# Seating an antibody Fv on the ribonuclease P protein component

## The starting design and its seat

The target is the protein component of ribonuclease P, the enzyme that trims the leading ends of precursor transfer RNAs. The binder is an antibody Fv, a heavy-chain variable domain (H:) paired with a light-chain one (L:). Residues are numbered sequentially along each chain. Every structure, contact and outcome described here was computed by a model; none was measured in the laboratory.

Target sequence: MPAAPRAARACRPDSTVDGARFERRARLVRKAEFQTVFDRAEKSADRYFTVLACSNSLEHARLGLAISKRNAKLAVLRNSIKRIIRESFRHQLATLGGVDFVVMARPGLSGVEHRLLFESLNRHWARLAKRCVRC

Starting design: VH: EVQLVESGGGLVQPGGSLRLSCAASGYSLRRAYVHWVRQAPGKGLEWVGMIDVRYGTTRFNPNFKDRFTISADTSKNTAYLQMNSLRAEDTAVYYCATQDIIWPESIYWGQGTLVTVSS VL: DIQMTQSPSSLSASVGDRVTITCKSSQSIDSPDRLGVIYAWYQQKPGKAPKLLIYWIDILQSGVPSRFSGSGSGTDFTLTISSLQPEDFATYYCQQIDDYLWTFGQGTKVEIK

In silico complex, binder last:
Amino acid sequence: MPAAPRAARACRPDSTVDGARFERRARLVRKAEFQTVFDRAEKSADRYFTVLACSNSLEHARLGLAISKRNAKLAVLRNSIKRIIRESFRHQLATLGGVDFVVMARPGLSGVEHRLLFESLNRHWARLAKRCVRC
Amino acid sequence: EVQLVESGGGLVQPGGSLRLSCAASGYSLRRAYVHWVRQAPGKGLEWVGMIDVRYGTTRFNPNFKDRFTISADTSKNTAYLQMNSLRAEDTAVYYCATQDIIWPESIYWGQGTLVTVSS
Amino acid sequence: DIQMTQSPSSLSASVGDRVTITCKSSQSIDSPDRLGVIYAWYQQKPGKAPKLLIYWIDILQSGVPSRFSGSGSGTDFTLTISSLQPEDFATYYCQQIDDYLWTFGQGTKVEIK
Repeated sequence: MPAAPRAARACRPDSTVDGARFERRARLVRKAEFQTVFDRAEKSADRYFTVLACSNSLEHARLGLAISKRNAKLAVLRNSIKRIIRESFRHQLATLGGVDFVVMARPGLSGVEHRLLFESLNRHWARLAKRCVRC
Repeated sequence: EVQLVESGGGLVQPGGSLRLSCAASGYSLRRAYVHWVRQAPGKGLEWVGMIDVRYGTTRFNPNFKDRFTISADTSKNTAYLQMNSLRAEDTAVYYCATQDIIWPESIYWGQGTLVTVSS
Repeated sequence: DIQMTQSPSSLSASVGDRVTITCKSSQSIDSPDRLGVIYAWYQQKPGKAPKLLIYWIDILQSGVPSRFSGSGSGTDFTLTISSLQPEDFATYYCQQIDDYLWTFGQGTKVEIK
């Protein structure tokens, strides 16, 4: 019964995958991991986000969030932005390769249509994945 | 409070050299590109060039030849514009400005220092 | 080789007038490959450093009066002063920031009658 040992982690979200464990492997959690991205990153910024990216030695992408109270004062806004970023990242996870990302939100996102935030993030992922693969 | 203070301007003869300083307080230049911008009397703003202070790498307006260099000393939180082989057309007020690397719209300007190139 | 053309080069207007200044970029500001480019406006008074008014086309800098606004699409972005005040006598510059590369428009001198 050979299907059980799969070498490749699924690159695409699946309703049967443990979301909590999948998210843990795809998270940056250590201060040193964030610092490496800040020190060496390729960057992409627009009016909504600054996104930093750095190649890692893993087979999959990871995501760190740096959503400050200074830039998003209300907790409900911060949680909404974080959810949008995680959802956008999850949809791209299979295509991103071994890249660590840090996403920082700009001030002034209250009232911005969520479609625009998803479009912004999708452009950032695509641009940075290309840059990090070529590097 | 962030302040950028340019210094080192003055009167210099054609063919001479001058080093301008841009001293920062309240803001670490390691966070920034430091730009130099000049403005001849009665004229517009002209970008001279920049340094990425983290790496020491520089870029220049292609209208300048190899006469100018930009450097930084992070221990003094100061950037420099070295100008050589000066010409009368280099007479201008020279500004430094910081552009934050993470928040690139966050820009601080100095008040400028006057360079006069005249016989 | 990106160029910007700012117009008009000068104008005279009365207090209370609506004033519009335009920059034209040689490339569309809406292009996907221009994602990270900042389009900005500055005010400069004689003897002073430029003061940032608007960035990211339409975001007002903190402390700038609400009579200033920005807009843009295609190759054009504009600065509007909805009701000109005596303190708005100045020269205005557009700017494009493409990563480390700064490009300024030629300037517009605004004179109040």

The modelled seat runs from a target helix holding F38, D39 and R40, across a loop and the strand from K43 to A45, to a basic helix carrying R123, H124 and R127. The heavy chain covers one side. H:Y55 made a side-chain hydrogen bond to the backbone of D39, and H:I102 packed against F38 and M104. H:W103 lay over M104, A105 and R106, H:P104 touched A45, and H:E105 formed a salt bridge with R106. The backbones of H:I101 and H:I102 hydrogen-bonded to K43 and T50 respectively.

The light chain covers the other side. L:L35 packed on D46, R123 and H124, while L:W56 and L:I59 both leaned on R47, L:W56 reaching D46 as well. Two acids met two bases: L:D58 with R47, and L:D99 with K43. This design was the first running best.

## The light chain around R47

Step 1 combined three light-chain substitutions: Y to D at position 55, D to E at position 58 and D to S at position 99. The variant was predicted to bind much worse, and the running best stood. L:Y55, a framework residue, had made no steady target contact, whereas L:D58 and L:D99 had held R47 and K43. The model found no dependable placement for the variant, so its new contacts cannot be read. Losing the acid opposite K43 may have hurt, but the three changes cannot be separated here.

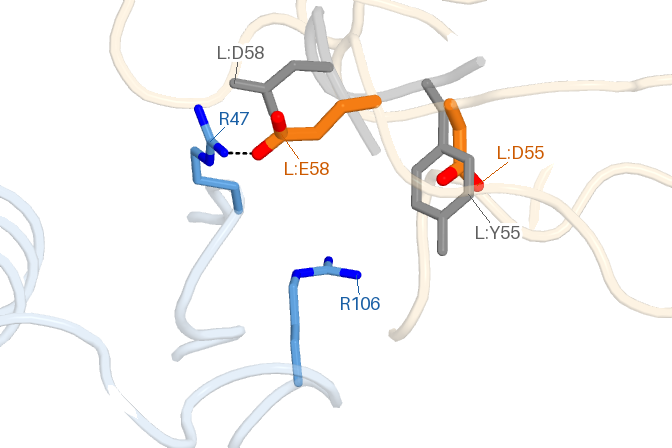
L:Y55D and L:D58E beside target residues R47 and R106, with the old side chains in gray, the new ones in orange and the target's residues in blue. These views use one predicted model apiece and draw its polar contacts as dashes; the description keeps to bonds found in a majority of the models.

Step 2 made one substitution, D to Y at position 58 of the light chain. It was predicted to diminish binding strongly and was not carried forward. In the running best, L:D58 sat in CDR-L2 and paired with R47 through a salt bridge. With tyrosine there, the complex had no trustworthy modelled arrangement. A likely reason is that tyrosine has no negative charge to offer the arginine.

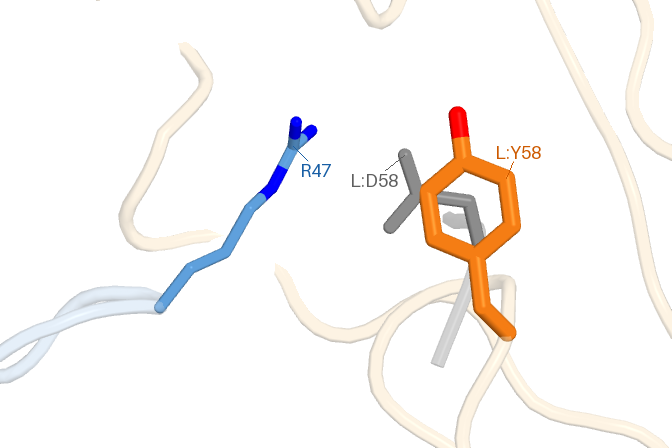
L:D58Y beside target residue R47.

Step 3 tested Y to D at position 55 of the light chain by itself. This variant, too, was predicted to bind far more weakly, so the running best was unchanged. Neither the tyrosine nor the aspartate made a steady contact with the target, and H:I101 even gained packing on K43. The contacts therefore do not explain the large loss.

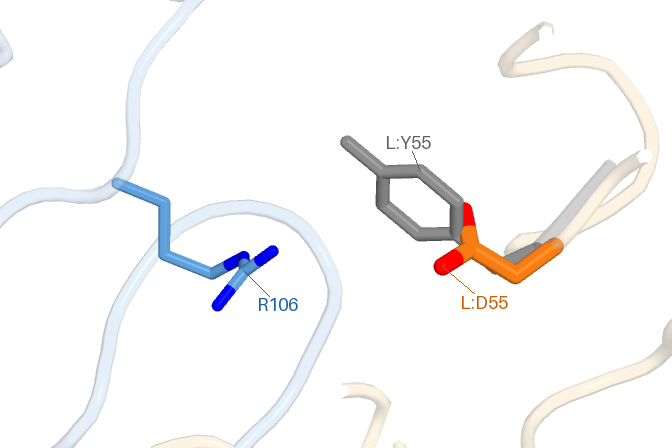
L:Y55D beside target residue R106.

Step 4 replaced W with V at position 56 of the light chain. The prediction was much worse binding, and the substitution was dropped. L:W56, in CDR-L2, had packed on D46 and R47; the valine variant gave no reliable pose from which to read a replacement contact. Valine is much smaller and lacks an aromatic ring, so it probably cannot cover the same surface.

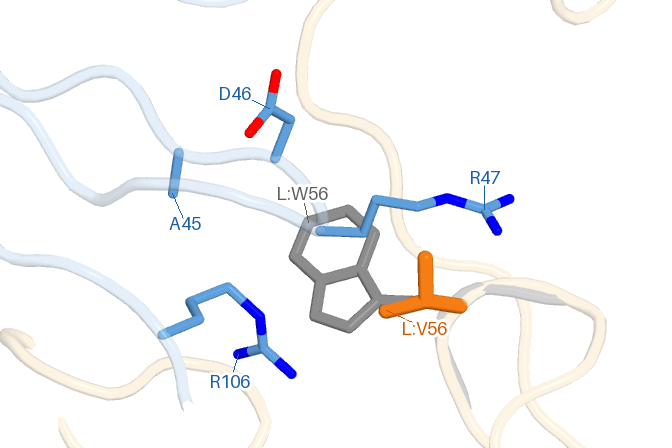
L:W56V beside target residues A45, D46, R47 and R106, with the variant laid onto the earlier design's pose.

## CDR-H3 and the K43 strand

Step 5 brought four substitutions together: I to Y at position 101 and W to T at position 103 of the heavy chain, with W to R at position 56 and I to D at position 59 of the light chain. Binding was predicted to be far weaker, and the running best remained in place. The old residues had touched K43 (H:I101), the M104 to R106 stretch (H:W103), D46 and R47 (L:W56), and R47 again (L:I59). No credible pose emerged for the variant. Two tryptophans were lost at once, which plausibly removed much of the packing, though the share of each change is unknown.

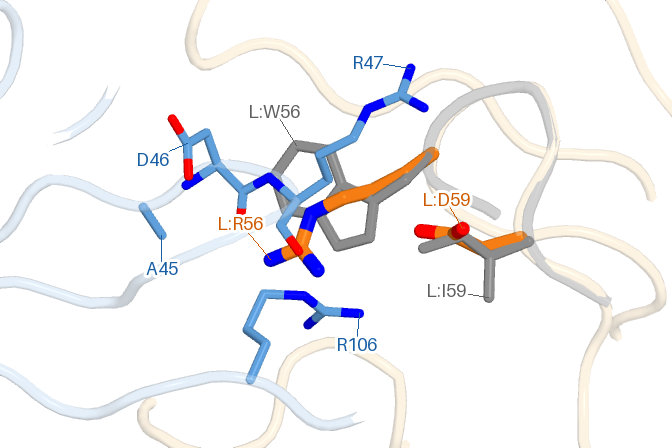
L:W56R and L:I59D beside target residues A45, D46, R47 and R106, with the variant laid onto the earlier design's pose.

Step 6 exchanged I for L at position 101 of the heavy chain. This variant was predicted to bind better and became the running best. The isoleucine had met K43 through a backbone hydrogen bond, while the leucine packed on K43 instead. The two side chains are equally greasy but differently branched, and leucine's shape may suit the lysine's carbon chain better.

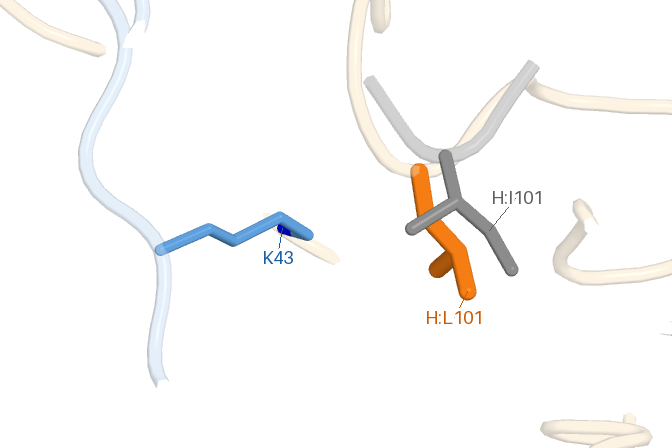
H:I101L beside target residue K43.

Step 7 changed Y to T at position 33 of the heavy chain. It was predicted to bind worse, and H:Y33 was kept. The tyrosine, in CDR-H1, had grazed K43; the threonine made no steady contact. Elsewhere, L:L35 gained packing on H124, but three contacts went missing: H:L101 on K43, the L:W56 backbone hydrogen bond to R47, and the L:D99 salt bridge with K43. Threonine is small and has no ring, which may have left K43 less well enclosed.

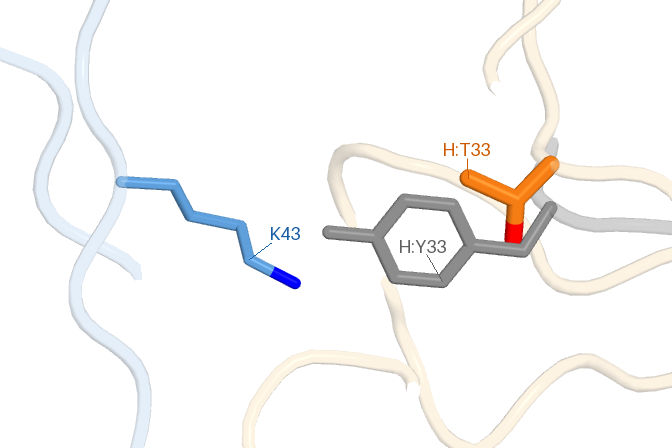
H:Y33T beside target residue K43.

## The D39–R40 turn and the CDR-L1 strand

Step 8 paired Y to F at position 55 of the heavy chain with D to K at position 33 of the light chain. The pair was predicted to boost binding and was carried forward. In the running best, H:Y55 had made only slight contact with R40; the phenylalanine packed on it. L:33 had no steady target contact before or after. Losing the polar hydroxyl may have let the ring settle against R40, but the pair was not tested apart.

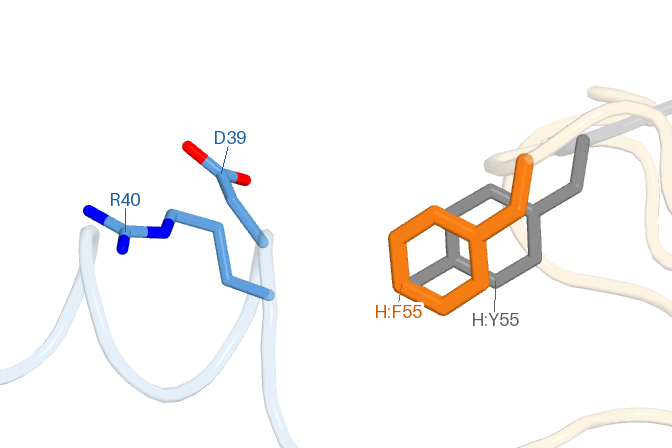
H:Y55F beside target residues D39 and R40.

Step 9 put Q in place of G at position 36 of the light chain. Predicted binding was essentially unchanged, and the running best kept its glycine. That glycine, in CDR-L1, had brushed A45 and D46, and the glutamine brushed A45 and R127. Extra length and polarity brought no firm contact, which is consistent with the flat result.

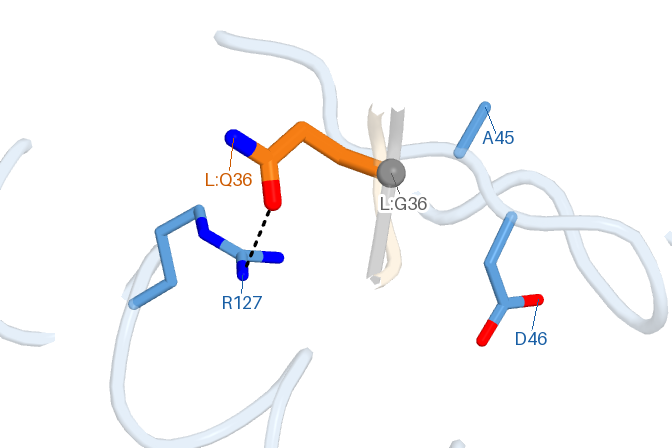
L:G36Q beside target residues A45, D46 and R127.

Step 10 joined three light-chain substitutions: L to W at position 35, W to K at position 56 and I to Q at position 59. The variant was predicted to bind much more weakly and was left behind. L:L35 had packed on R123, L:W56 had packed on D46 and R47 with a backbone hydrogen bond to R47, and L:I59 had lightly touched R47. The model could not settle on a pose for the new set. Lysine in place of tryptophan would set a positive charge near R47, a probable handicap, although the other two changes may share the blame.

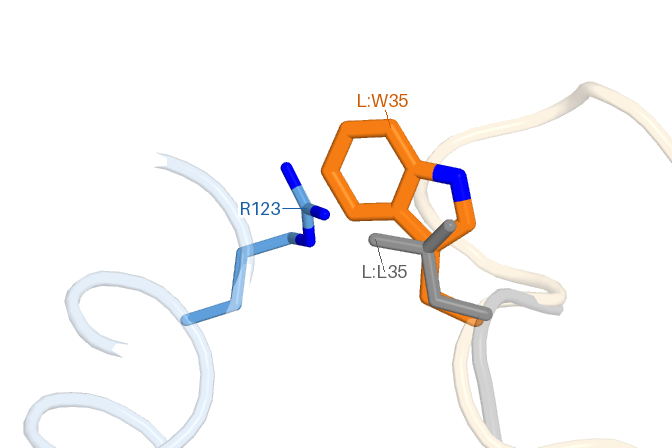
L:L35W beside target residue R123, with the variant laid onto the earlier design's pose.

Step 11 combined E to W at position 105 of the heavy chain with W to D at position 56 and D to W at position 99 of the light chain. Worse binding was predicted, so the running best held. The binder also sat differently on the target. H:E105 gave up its salt bridge with R106, and H:W105 packed on D46. L:D56 found salt bridges with R123 and R127, while L:W99 left K43 for K130 and R131. The new charge pairs evidently did not make up for the old seat, perhaps because two acids facing basic residues had been removed.

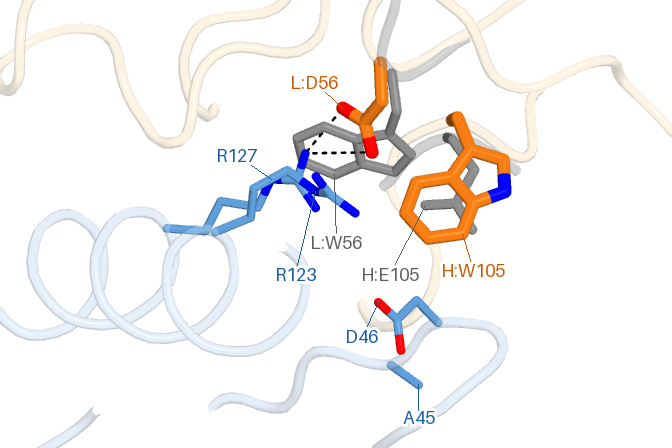
H:E105W and L:W56D beside target residues A45, D46, R123 and R127, with the old binder laid onto the new pose.

Step 12 introduced R to Y at position 31 of the heavy chain, with G to N at position 36 and Y to N at position 100 of the light chain. The trio was predicted to bind more tightly and became the running best. H:R31 had made no steady contact; H:Y31 hydrogen-bonded to Q35 and D39 and packed on F38. L:N36 made side-chain hydrogen bonds to the backbone of K43 and A45, a backbone-to-backbone bond with A45, and packing on S44. L:100 stayed clear of the target. H:R30 also gained a salt bridge with D39 and L:W56 reached A45, while H:Y33 lost its packing on K43. Tyrosine can serve both greasy and polar neighbours, which may have helped, but the gain belongs to the set.

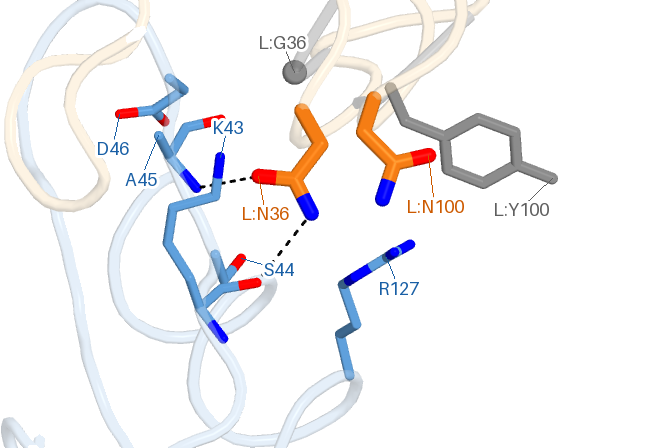
L:G36N and L:Y100N beside target residues K43, S44, A45, D46 and R127.

## CDR-H3 and its neighbours

Step 13 substituted M for L at position 101 of the heavy chain. The model saw no real difference in binding, and leucine was retained. Where H:L101 had packed on K43, H:M101 made light contact with both F38 and K43. Both side chains are greasy and similar in size, which probably explains the tie.

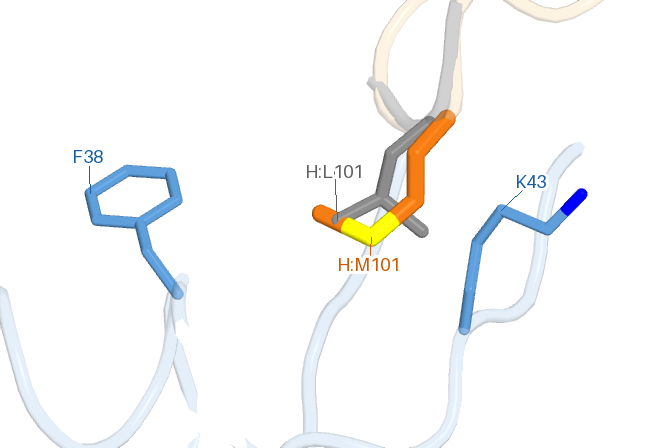
H:L101M beside target residues F38 and K43.

Step 14 replaced E with Y at position 105 of the heavy chain. Binding was predicted to be far worse, and the glutamate stayed. Its salt bridge with R106 gave way to a glancing touch from the tyrosine. H:W103 gained packing on T50 and L:D99 a salt bridge with R131, but H:Y31 lost F38, H:I102 lost L52 and L:L35 lost D46. The simplest inference is that a neutral ring cannot replace a negative charge opposite R106.

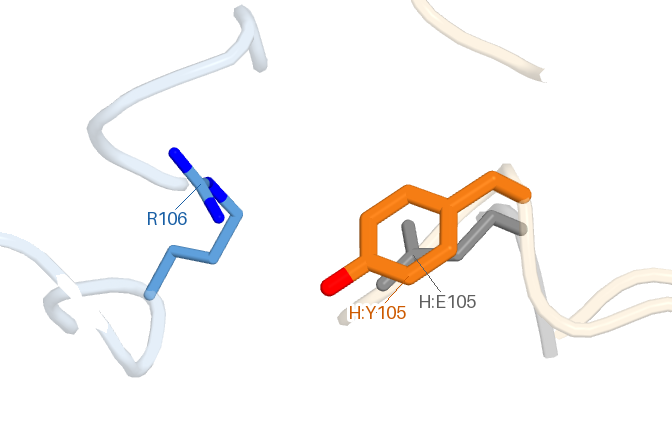
H:E105Y beside target residue R106.

Step 15 changed K to Y at position 33 and L to D at position 35, both in CDR-L1. Predicted binding stayed about level, so neither was adopted. L:K33 had grazed R123, and L:Y33 packed on R127. L:L35 had packed on D46, R123, H124 and R127; L:D35 kept R123 alone, adding a salt bridge to it. L:N36 gained R127 but lost its hydrogen bond to the K43 backbone, its packing on S44 and its backbone-to-backbone bond with A45. The new charge pair may roughly have offset these losses.

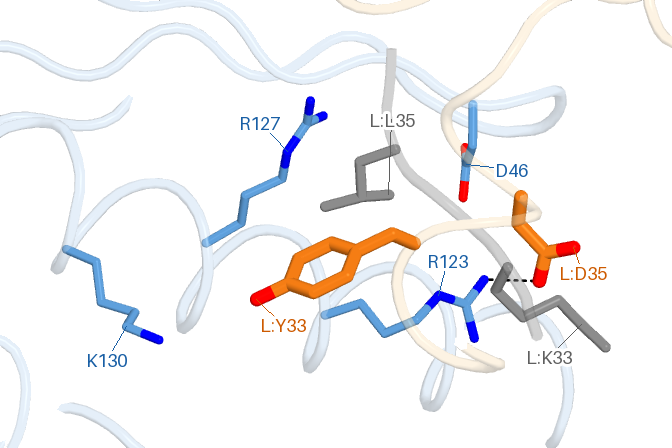
L:K33Y and L:L35D beside target residues D46, R123, R127 and K130, with the old binder laid onto the new pose.

Step 16 gathered R to K at position 54, F to Y at position 55 and L to A at position 101 of the heavy chain, and Y to H at position 55 of the light chain. This set was predicted to diminish binding greatly, and the running best was kept. The side chain of H:R54 had hydrogen-bonded to the backbone of F38, D39 and A41; H:K54 kept only D39. H:Y55 merely skimmed the turn where H:F55 had packed on R40. H:A101 still packed on K43, and L:H55 lost a faint touch on R106. H:R30 and H:Y31 also lost contacts with D39, and with Q35 and F38, respectively. Lysine has fewer hydrogen-bonding groups than arginine, a possible contributor among four.

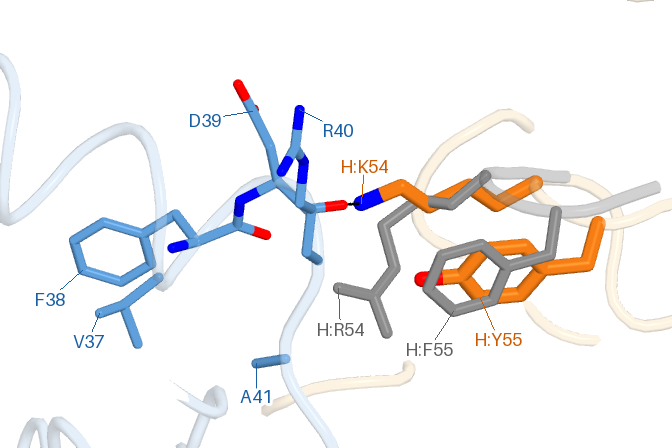
H:R54K and H:F55Y beside target residues V37, F38, D39, R40 and A41.

Step 17 united I to F at position 102 of the heavy chain with S to P at position 31, R to N at position 34 and L to I at position 35 of the light chain. The set was predicted to bind better and was carried forward. H:F102 kept every contact of the isoleucine: packing on F38, L52 and M104, and the backbone hydrogen bond to T50. L:P31 brushed R123, L:N34 touched nothing steadily, and L:I35 held H124 and R127 but released D46 and R123. L:N36 now hydrogen-bonded to K43 itself rather than to its backbone, and packed on R127. A larger aromatic side chain may fill the greasy patch better, though no single change can claim the gain.

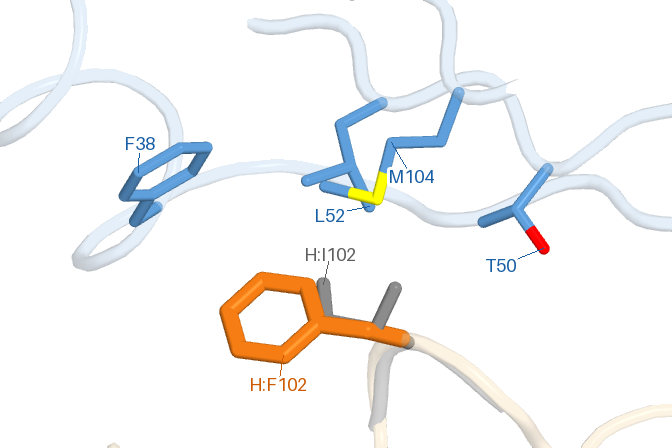
H:I102F beside target residues F38, T50, L52 and M104.

## The assembled interface

The variant from step 17 was the best design overall, and was predicted to bind far better than the starting design. It carries H:Y31, H:F55, H:L101 and H:F102, with L:P31, L:K33, L:N34, L:I35, L:N36 and L:N100.

Final design: VH: EVQLVESGGGLVQPGGSLRLSCAASGYSLRYAYVHWVRQAPGKGLEWVGMIDVRFGTTRFNPNFKDRFTISADTSKNTAYLQMNSLRAEDTAVYYCATQDLFWPESIYWGQGTLVTVSS VL: DIQMTQSPSSLSASVGDRVTITCKSSQSIDPPKNINVIYAWYQQKPGKAPKLLIYWIDILQSGVPSRFSGSGSGTDFTLTISSLQPEDFATYYCQQIDDNLWTFGQGTKVEIK

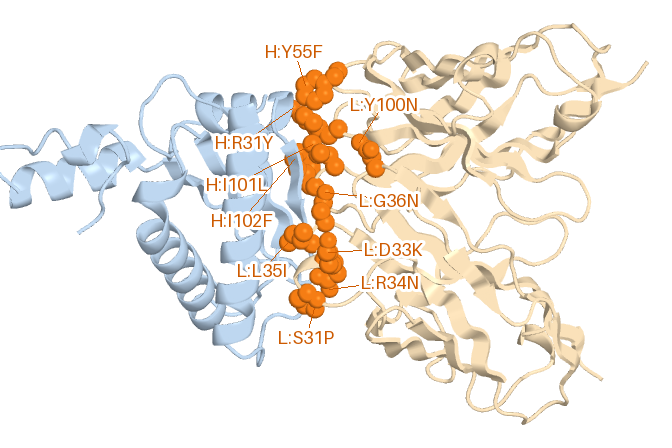
The whole final complex, with the target in pale blue, the binder in pale orange and the side chains that differ from the start as orange spheres.

## What this target wants from a binder

The predictions favor acids set against the target's bases. H:E105 opposite R106 and L:D58 opposite R47 have the clearest support, since a single change to tyrosine at either was costly. L:D99 opposite K43 looks similar, but it was replaced only alongside other residues.

They also favor a broad aromatic at L:56, beside D46 and R47. Valine failed alone, and arginine, lysine and aspartate failed in company. H:Y33 is worth keeping near K43, and so is L:Y55, though its contacts do not show why. At H:101, leucine surpassed isoleucine and matched methionine, so a medium-sized, flexible, greasy side chain seems suitable.

Other preferences rest on grouped changes and deserve more caution: phenylalanine at H:102 over F38, L52 and M104, phenylalanine at H:55 against R40, tyrosine at H:31 near Q35, F38 and D39, arginine at H:54, and asparagine at L:36 along the K43 to A45 strand. L:35 seems more forgiving, since leucine, isoleucine and aspartate all appeared in variants that held level or improved.

What the predictions advise against is removing the acids that face R47 and R106, trimming the tryptophan at L:56, or placing positive charge there beside R47. New salt bridges elsewhere on the basic helix did not rescue a design that had given up its original seat.